# Mutating a minibinder against an archaeal HEPN domain protein

A phenylalanine on a strand, flanked by a proline- and valine-bearing loop and a nearby arginine, marked the site on this target, an archaeal HEPN domain-containing protein. The binder was a helical minibinder of 85 residues. All structures and outcomes here came from computational prediction, and no binding was measured.

Target sequence: MEKFLELKEEAIKKLKTADHILTQTYPLVRDSKLLLAVMDNIFLSLTNAMSSLLYYERLSKSIPPFHDNFDSKFNMFASKLVGKHKIKKEHVELLQEVKDIILEHRKSPVEFTRKDCFVICSDDYDMKSISIDKISRYLSEAKSFVEGTLKLIKDTPSANNSV

Starting binder: GSEAMRRRVGRKHDRFIPRPEEAKDMPIEELEEKLRKVREHIRIAKKAMRAFPDDPEAMEDLRELLDGFEAFEAVAEEEIEKKRQ

Computed backbone of the complex, before any changes:
């Protein structure tokens, strides 16, 4: 299976997992630590959708090579694909916001939960509160981004004339 | 169930606090740097506890972190004193 198709499938799978945890598991369990799992699945879904489009574009060499890490991929995506496909600024901001939350969560030694949110304490003594309402908004925006981005990926390489 | 899910989602101290027994084998310069960072983490956790004094969920998380940080602090201070002699 082509790499971009594998990434497409993973983006859909992670999005469904995030949705299931937030809409079905969380209301039953009411453990605010599940909200971290939702955010992680949103991040993986967004990243896999972006990567799927990047590798799809590489098949026709319409973009230069890039390294297999987030920063290289995001820089290529923002510089070459956002304008080309008229991707909404809000979706580019979504990618950055979710990535920043995940990085801060991974880096910060002080984090705690409250009712329906988790709080990350940064080195600057800022407390970043990630509520269930904010996570619901990220999930809704992620559905829009993933759906719109994956529609740009067509069976064109296999359906194209080879001449 | 619910308890297993909570433990799997995360505990910060498992990732950020050297085990106290590891302090014995650290060079003094590394131990001093880790102690400086742990003291900063203690200060941040205590400030967070003062921000939410009546929130039992927050206090449970923050107390657990603080206990781990302070356990390492105590051992690190003792080991630094030994190594300076």
């Amino acid at each position: 299976m082509e790499k971009f198709l594998e990434l497409k499938e993973e983006a859909i799978k992670k999005l469904k997992t995030a949705d299931h945890i937030l809409t079905q598991t969380y209301p039953l369990v009411r453990d605010s630590k599940l909200l971290l799992a939702v955010m992680d699945n949103i991040f993986l879904s967004l990243t896999n959708a972006m990567s799927s489009l990047l590798y799809y574009e590489r098949l026709s060499k319409s973009i230069p090579p890039f390294h297999d890490n987030f920063d290289s991929k995001f820089n290529m995506f923002a510089s070459k694909l956002v304008g080309k496909h008229k991707i909404k600024k809000e979706h580019v901001e979504l990618l950055q916001e979710v990535k920043d939350i995940i990085l801060e969560h991974r880096k910060s030694p002080v984090e705690f939960t409250r009712k329906d949110c988790f709080v990350i304490c940064s080195d600057d003594y800022d407390m970043k509160s990630i509520s269930i309402d904010k996570i619901s908004r990220y999930l809704s925006e992620a559905k829009s981004f993933v759906e719109g981005t994956l529609k740009l990926i067509k069976d064109t390489p296999s359906a194209n004339n080879s001449v | 169930g619910s308890e297993a899910m909570r433990r799997r989602v995360g505990r910060k101290h498992d990732r950020f606090i050297p085990r106290p027994e590891e302090a014995k084998d650290m060079p003094i310069e590394e131990l001093e740097e880790k102690l400086r960072k742990v003291r900063e983490h203690i200060r941040i956790a205590k400030k967070a506890m003062r921000a939410f004094p009546d929130d039992p969920e927050a206090m449970e998380d923050l107390r657990e972190l603080l206990d781990g940080f302070e356990a390492f602090e105590a051992v690190a201070e003792e080991e630094i004193e030994k190594k300076r002699q």

In the starting model, the binder's fourth and fifth helices and the loop between them surrounded the target's Val110 and Phe112, while its second helix lay beside Pro109. Each candidate was built from, and compared with, the best design so far, called the reference.

## 1. E40N/I44V

Versus the starting design, E40N/I44V was predicted to be the stronger binder. In the fourth helix, Val44 kept isoleucine's contacts with the target's Val110, Cys121 and Tyr125 and added Asp123. Asn40, like the glutamate, only grazed Asp123 and Tyr125. The binder's Ala58 lost a backbone hydrogen bond to Thr113. Removing a negative charge near Asp123 may have helped, as may the smaller side chain at 44. Both were carried forward.

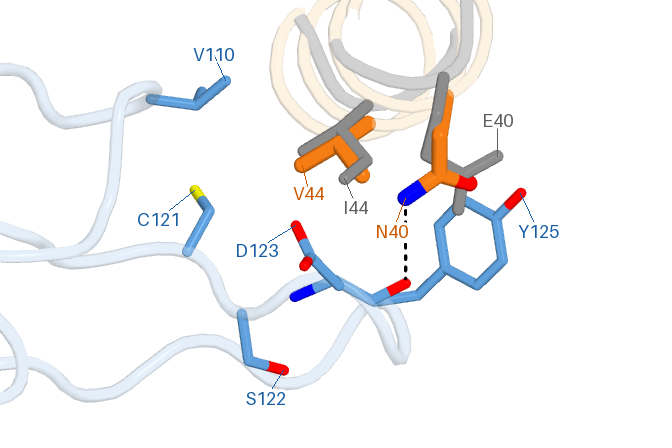
E40N/I44V near the target's Val110, Cys121, Asp123 and Tyr125, with old side chains gray, new ones orange and target residues blue. Here and below, any dashes link polar atoms that lie close in one sampled model; some don't hold up in repeat predictions, and the text doesn't count them.

## 2. E3A/A4E

E3A/A4E neither helped nor hurt predicted binding. Neither of these first-helix positions made a lasting contact with the target before or after, which probably explained why moving the charge mattered so little. The reference stayed.

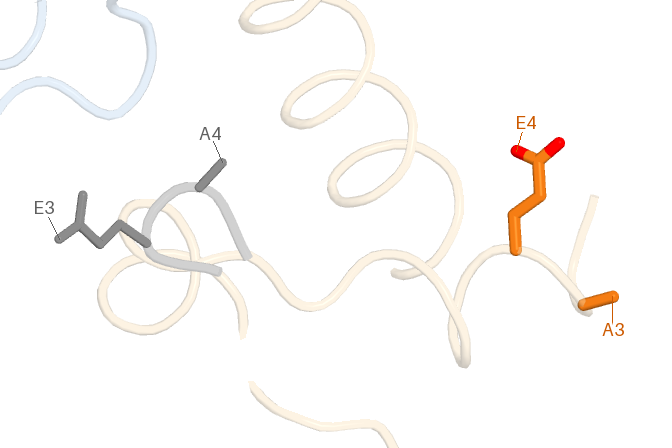
E3A/A4E, with the old binder laid onto the new pose and no target residue close enough to draw.

## 3. D55W/A58W

Against the target, D55W/A58W performed far worse than the reference in the model. The binder's loop residue Asp55 had formed a salt bridge with the target's Arg114, and Ala58 in the fifth helix had rested against Phe112. The candidate could not be placed reliably and was dropped. Lost charge pairing, crowding at Phe112, or both could have been responsible.

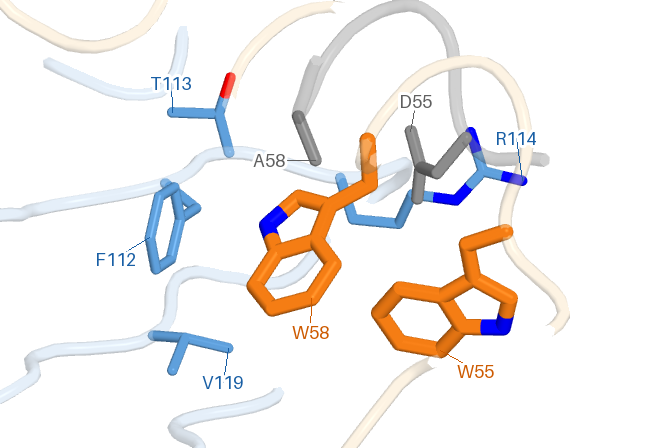
D55W/A58W beside the target's Phe112, Thr113 and Arg114.

## 4. F52L/L65N

The predicted affinity of F52L/L65N came out far behind the reference. Phe52, in the binder's loop, had touched the target's Phe112, Arg114 and Met127, while Leu65 in the fifth helix covered Val110. No dependable binding arrangement emerged. Losing an aromatic ring and putting an amide against valine were both plausible costs, and neither mutation was kept.

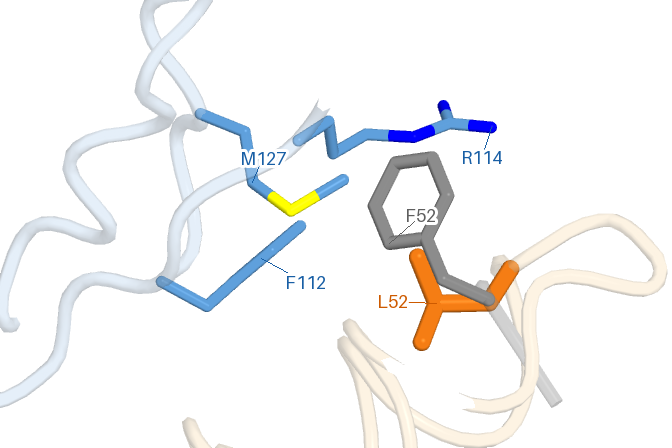
F52L near the target's Phe112, Arg114 and Met127.

## 5. E57D/L62E

Versus the reference, E57D/L62E was probably a much weaker binder. In the fifth helix, Glu57 had hydrogen-bonded to the target's Thr113 and touched Arg114, while Leu62 lay against Phe112. The candidate's placement was uncertain, and it was discarded. A carboxylate facing a phenyl ring seemed the likelier problem, though the shortening at 57 could have contributed.

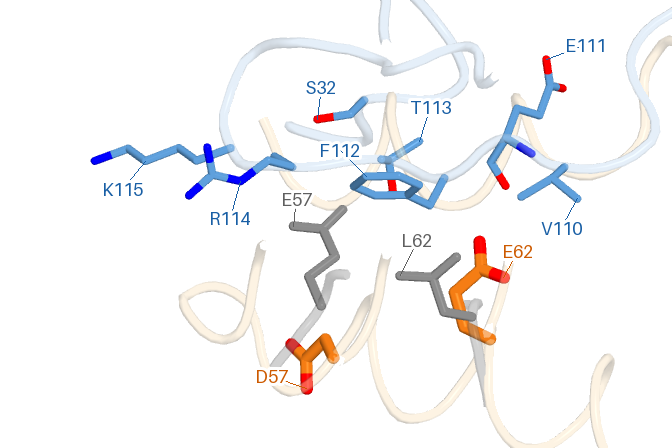
E57D/L62E laid onto the earlier design's pose, near the target's Phe112, Thr113 and Arg114.

## 6. F16N/H41Y

F16N/H41Y hurt predicted binding. Phe16 in the second helix had spanned the target's Lys107, Ser108 and Pro109, whereas Asn16 reached only Pro109. Tyr41 in the fourth helix kept histidine's Pro109 contact and added Val110. The binder's Lys12 also lost its hydrogen bonds to the His105 and Ser108 backbone and its packing against Glu111, suggesting that this edge of the interface had loosened. The pair was set aside.

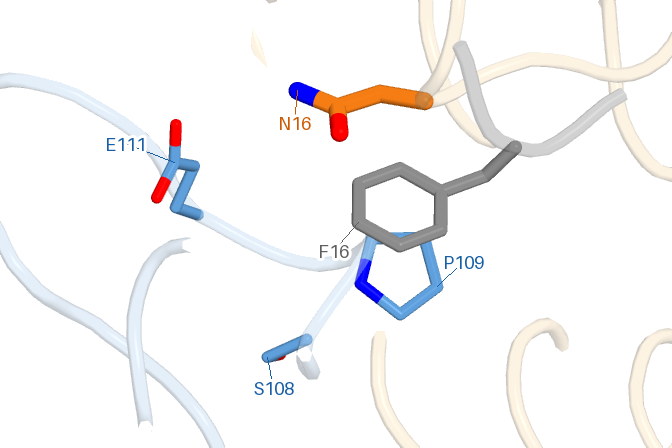
F16N near the target's Ser108, Pro109 and Glu111, with the old binder laid onto the new pose.

## 7. F52Y

In the model, F52Y performed on a par with the reference. Tyrosine kept the contacts with the target's Phe112 and Arg114 but not Met127. Elsewhere, the binder's Lys12 touched His105 and Ala58 regained its backbone bond to Thr113. The ring apparently did the same job with or without a hydroxyl, and Phe52 was retained.

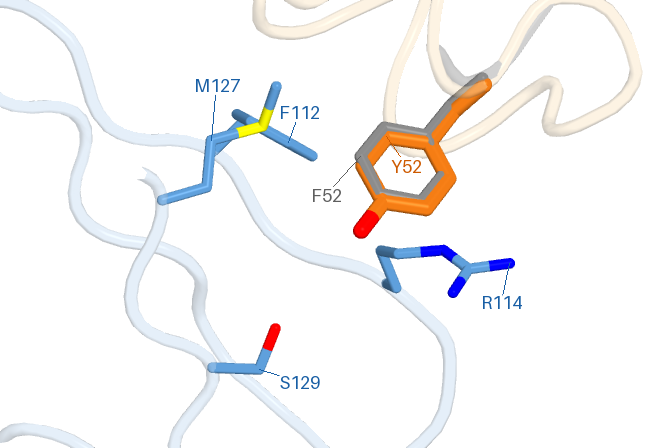
F52Y among the target's Phe112, Arg114 and Met127.

## 8. F16M/L65M

The computed affinity of F16M/L65M fell far behind the reference. Met16 held only the target's Pro109, giving up Lys107 and Ser108, while Met65 kept Val110 and added Glu111. The binder's Phe69 lost Pro109, although the Ala58 backbone bond returned. Flexible methionines may have fitted this loop less well than a ring and a branched chain. Neither was adopted.

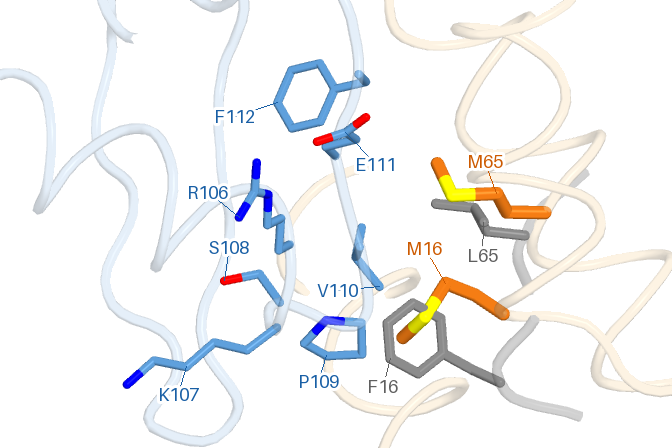
F16M/L65M along the target's Lys107, Ser108, Pro109, Val110 and Glu111.

## 9. R15E/D55E

Versus the reference, R15E/D55E was predicted to be about as good a binder. Arg15 in the second helix had only brushed the target's Arg106, and Glu15 made no persistent contact. Glu55 preserved the salt bridge to Arg114, suggesting that either acid could serve. The binder's Glu57 lost its contacts with Thr113 and Arg114, while Ala58 recovered its backbone bond. The reference was unchanged.

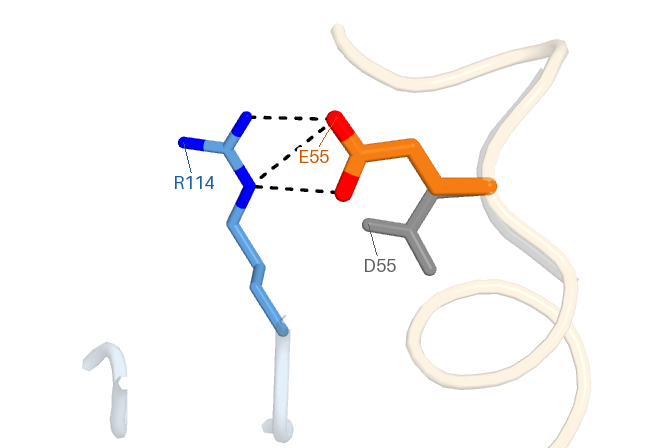
D55E beside the target's Arg114.

## 10. D55I/F69N

D55I/F69N greatly hurt predicted binding. Isoleucine could not replace the binder's salt bridge to Arg114, and asparagine removed a fifth-helix ring that had covered the target's Pro109 and Val110. The model found no trustworthy pose, so the two losses could not be weighed separately. The candidate was dropped.

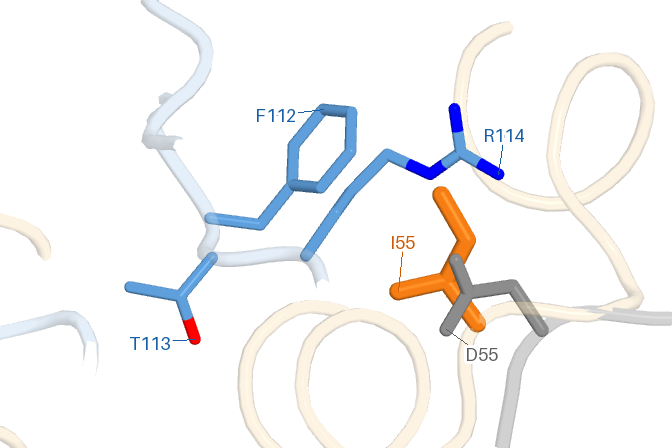
D55I laid onto the earlier design's pose, near the target's Phe112, Thr113 and Arg114.

## 11. E57S/L65I

Against the target, E57S/L65I was predicted to perform better than the reference. Ser57 gave up glutamate's packing against Thr113 and Arg114 but hydrogen-bonded to both the side chain and backbone of Thr113. Ile65 kept leucine's Val110 contact. The binder's Ala58 regained its backbone bond, while Phe69 lost Val110. A short hydroxyl may have let the helix settle against the strand, though isoleucine's shape could equally have helped. This became the reference.

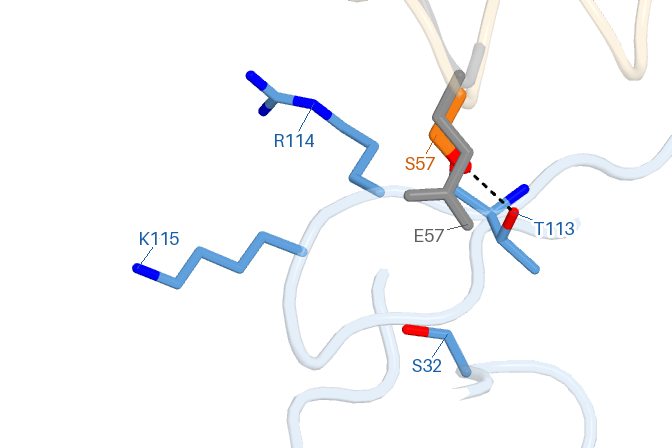
E57S near the target's Thr113 and Arg114.

## 12. D55Y

The predicted affinity of D55Y came out far behind the reference. Tyrosine removed the charge that had paired with the target's Arg114, and no reliable complex was obtained. With glutamate tolerated earlier, this single mutation suggested that the position needed an acid, though added bulk may also have mattered. Asp55 stayed.

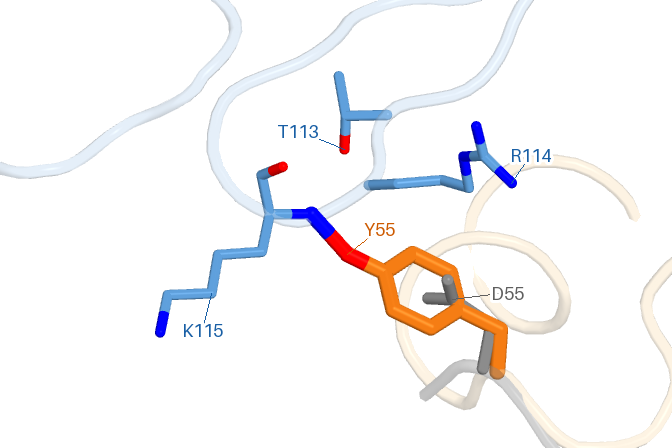
D55Y beside the target's Thr113, Arg114 and Lys115.

## 13. R6Y/F52E

Versus the reference, R6Y/F52E was probably a far weaker binder. Arg6 in the first helix had scarcely reached the target's Lys33, and Tyr6 made no stable contact. Glu52 still touched Phe112 and formed a salt bridge with Arg114, but the binder's Asp55 lost its own. Ala48 left Phe112 and Phe16 left Ser108, while Ala45 gained Val110. The new acid seemed to compete for the arginine while sacrificing aromatic packing. Neither mutation was kept.

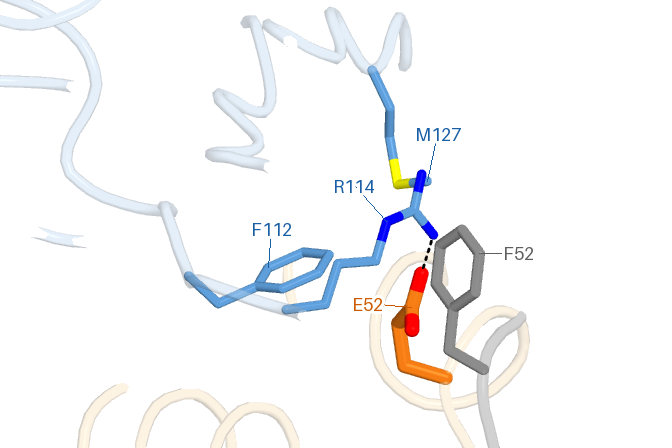
F52E among the target's Phe112, Arg114 and Met127.

## 14. D61Q

D61Q helped predicted binding. In the fifth helix, glutamine gave up aspartate's salt bridge with the target's Lys33 but kept the Phe112 contact and the hydrogen bonds to Thr113. In the fourth helix, Asn40 gained a hydrogen bond to Tyr125, His41 gained one to Asp123, and Ala51 reached Met127. Ala48 lost Phe112, Ser57 lost its bond to the Thr113 backbone, and Asp55 no longer lay against Arg114 but kept the salt bridge. A neutral amide may have suited the edge of Phe112 better than a charge. D61Q was carried forward.

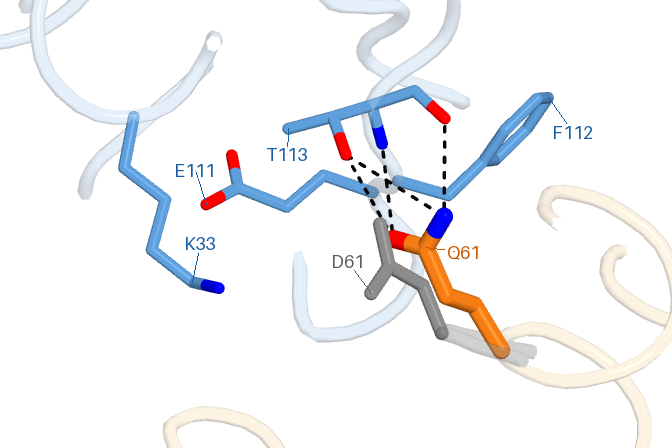
D61Q near the target's Lys33, Phe112 and Thr113.

## 15. K12H/R43W

K12H/R43W performed on a par with the reference in the prediction. His12 in the second helix kept the hydrogen bonds to the target's His105 and Ser108 backbone, lost the Glu111 salt bridge and gained Pro109, as did the binder's His13. Trp43 in the fourth helix touched Tyr125 without arginine's hydrogen bond. New packing may have offset the lost polar contacts. The reference stood.

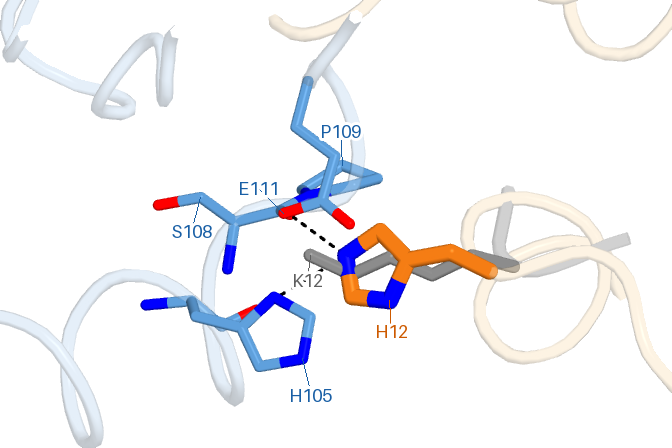
K12H near the target's His105, Ser108, Pro109 and Glu111.

## 16. L62Q

The computed affinity of L62Q came out far behind the reference. Glutamine still touched the target's Phe112, as leucine had, so the contacts alone did not explain the drop. A polar amide was probably costly to bury against that ring, consistent with the earlier glutamate candidate. Leu62 was retained.

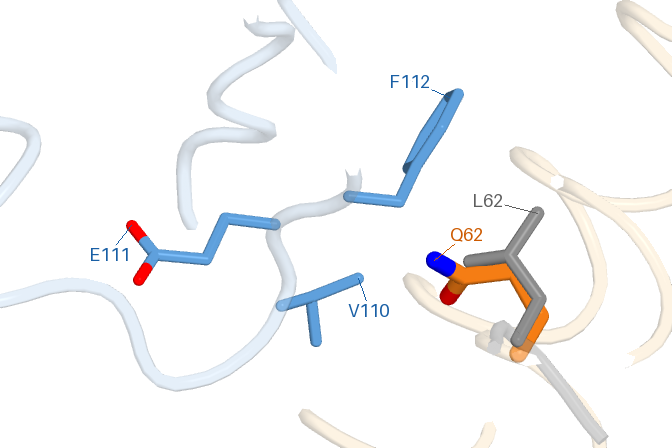
L62Q near the target's Val110, Glu111 and Phe112.

## 17. D55E

Versus the reference, D55E was predicted to be an equally good binder. Glutamate kept the salt bridge and added packing against the target's Arg114. Tested alone, it supported the inference that charge mattered more here than length. The reference kept Asp55.

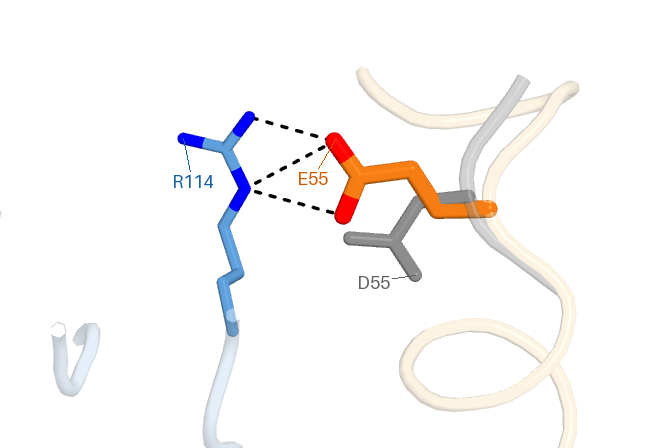
D55E next to the target's Arg114.

## 18. Q61S/L62Q

Q61S/L62Q severely hurt predicted binding. Both original residues had touched the target's Phe112, and Gln61 had also hydrogen-bonded to Thr113. The candidate could not be positioned with confidence and was dropped. L62Q alone had been enough for a large predicted loss, so serine's own effect remained unclear.

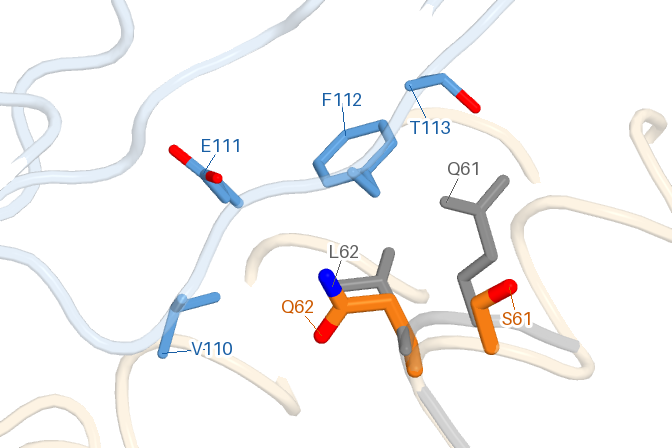
Q61S/L62Q laid onto the earlier design's pose, near the target's Val110, Phe112 and Thr113.

## The best design and what the target favored

The best design was candidate 14, carrying E40N/I44V/E57S/D61Q/L65I. It was predicted to bind far better than the start, with a confidently modelled interface.

Final binder: GSEAMRRRVGRKHDRFIPRPEEAKDMPIEELEEKLRKVRNHIRVAKKAMRAFPDDPSAMEQLREILDGFEAFEAVAEEEIEKKRQ

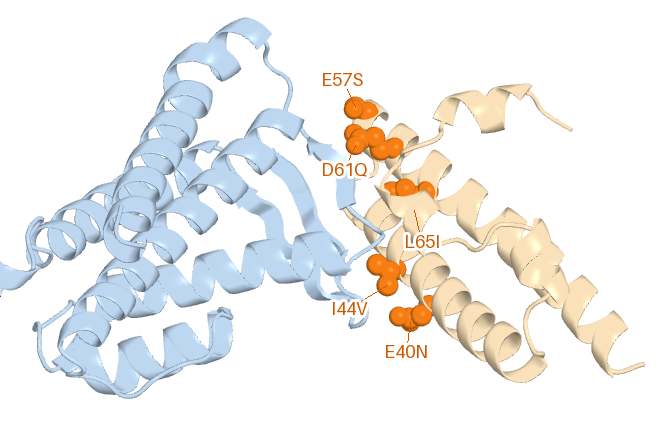
The final complex, with the target pale blue, the binder pale orange and side chains that differ from the start as orange spheres.

The predictions favored nonpolar cover for the target's Pro109, Val110 and Phe112. On the binder, that meant leucine at 62, phenylalanine or tyrosine at 52, and branched chains at 44 and 65. Phe16, Ala58 and Phe69 also looked worth keeping, although they were changed only in pairs.

Around this core, the predictions favored an acid of either length at binder position 55 for Arg114, and neutral hydrogen-bonding side chains facing Thr113: glutamine at 61 and, less certainly, serine at 57. The binder's Asn40, His41 and Arg43 supplied hydrogen bonds to Asp123 and Tyr125, while positions 3, 4, 12, 15 and 43 tolerated the changes tried.

The changes to avoid, by these predictions, were a polar residue at 62, a bulky uncharged one at 55 and, probably, the loss of aromatic rings at 16, 52 or 69.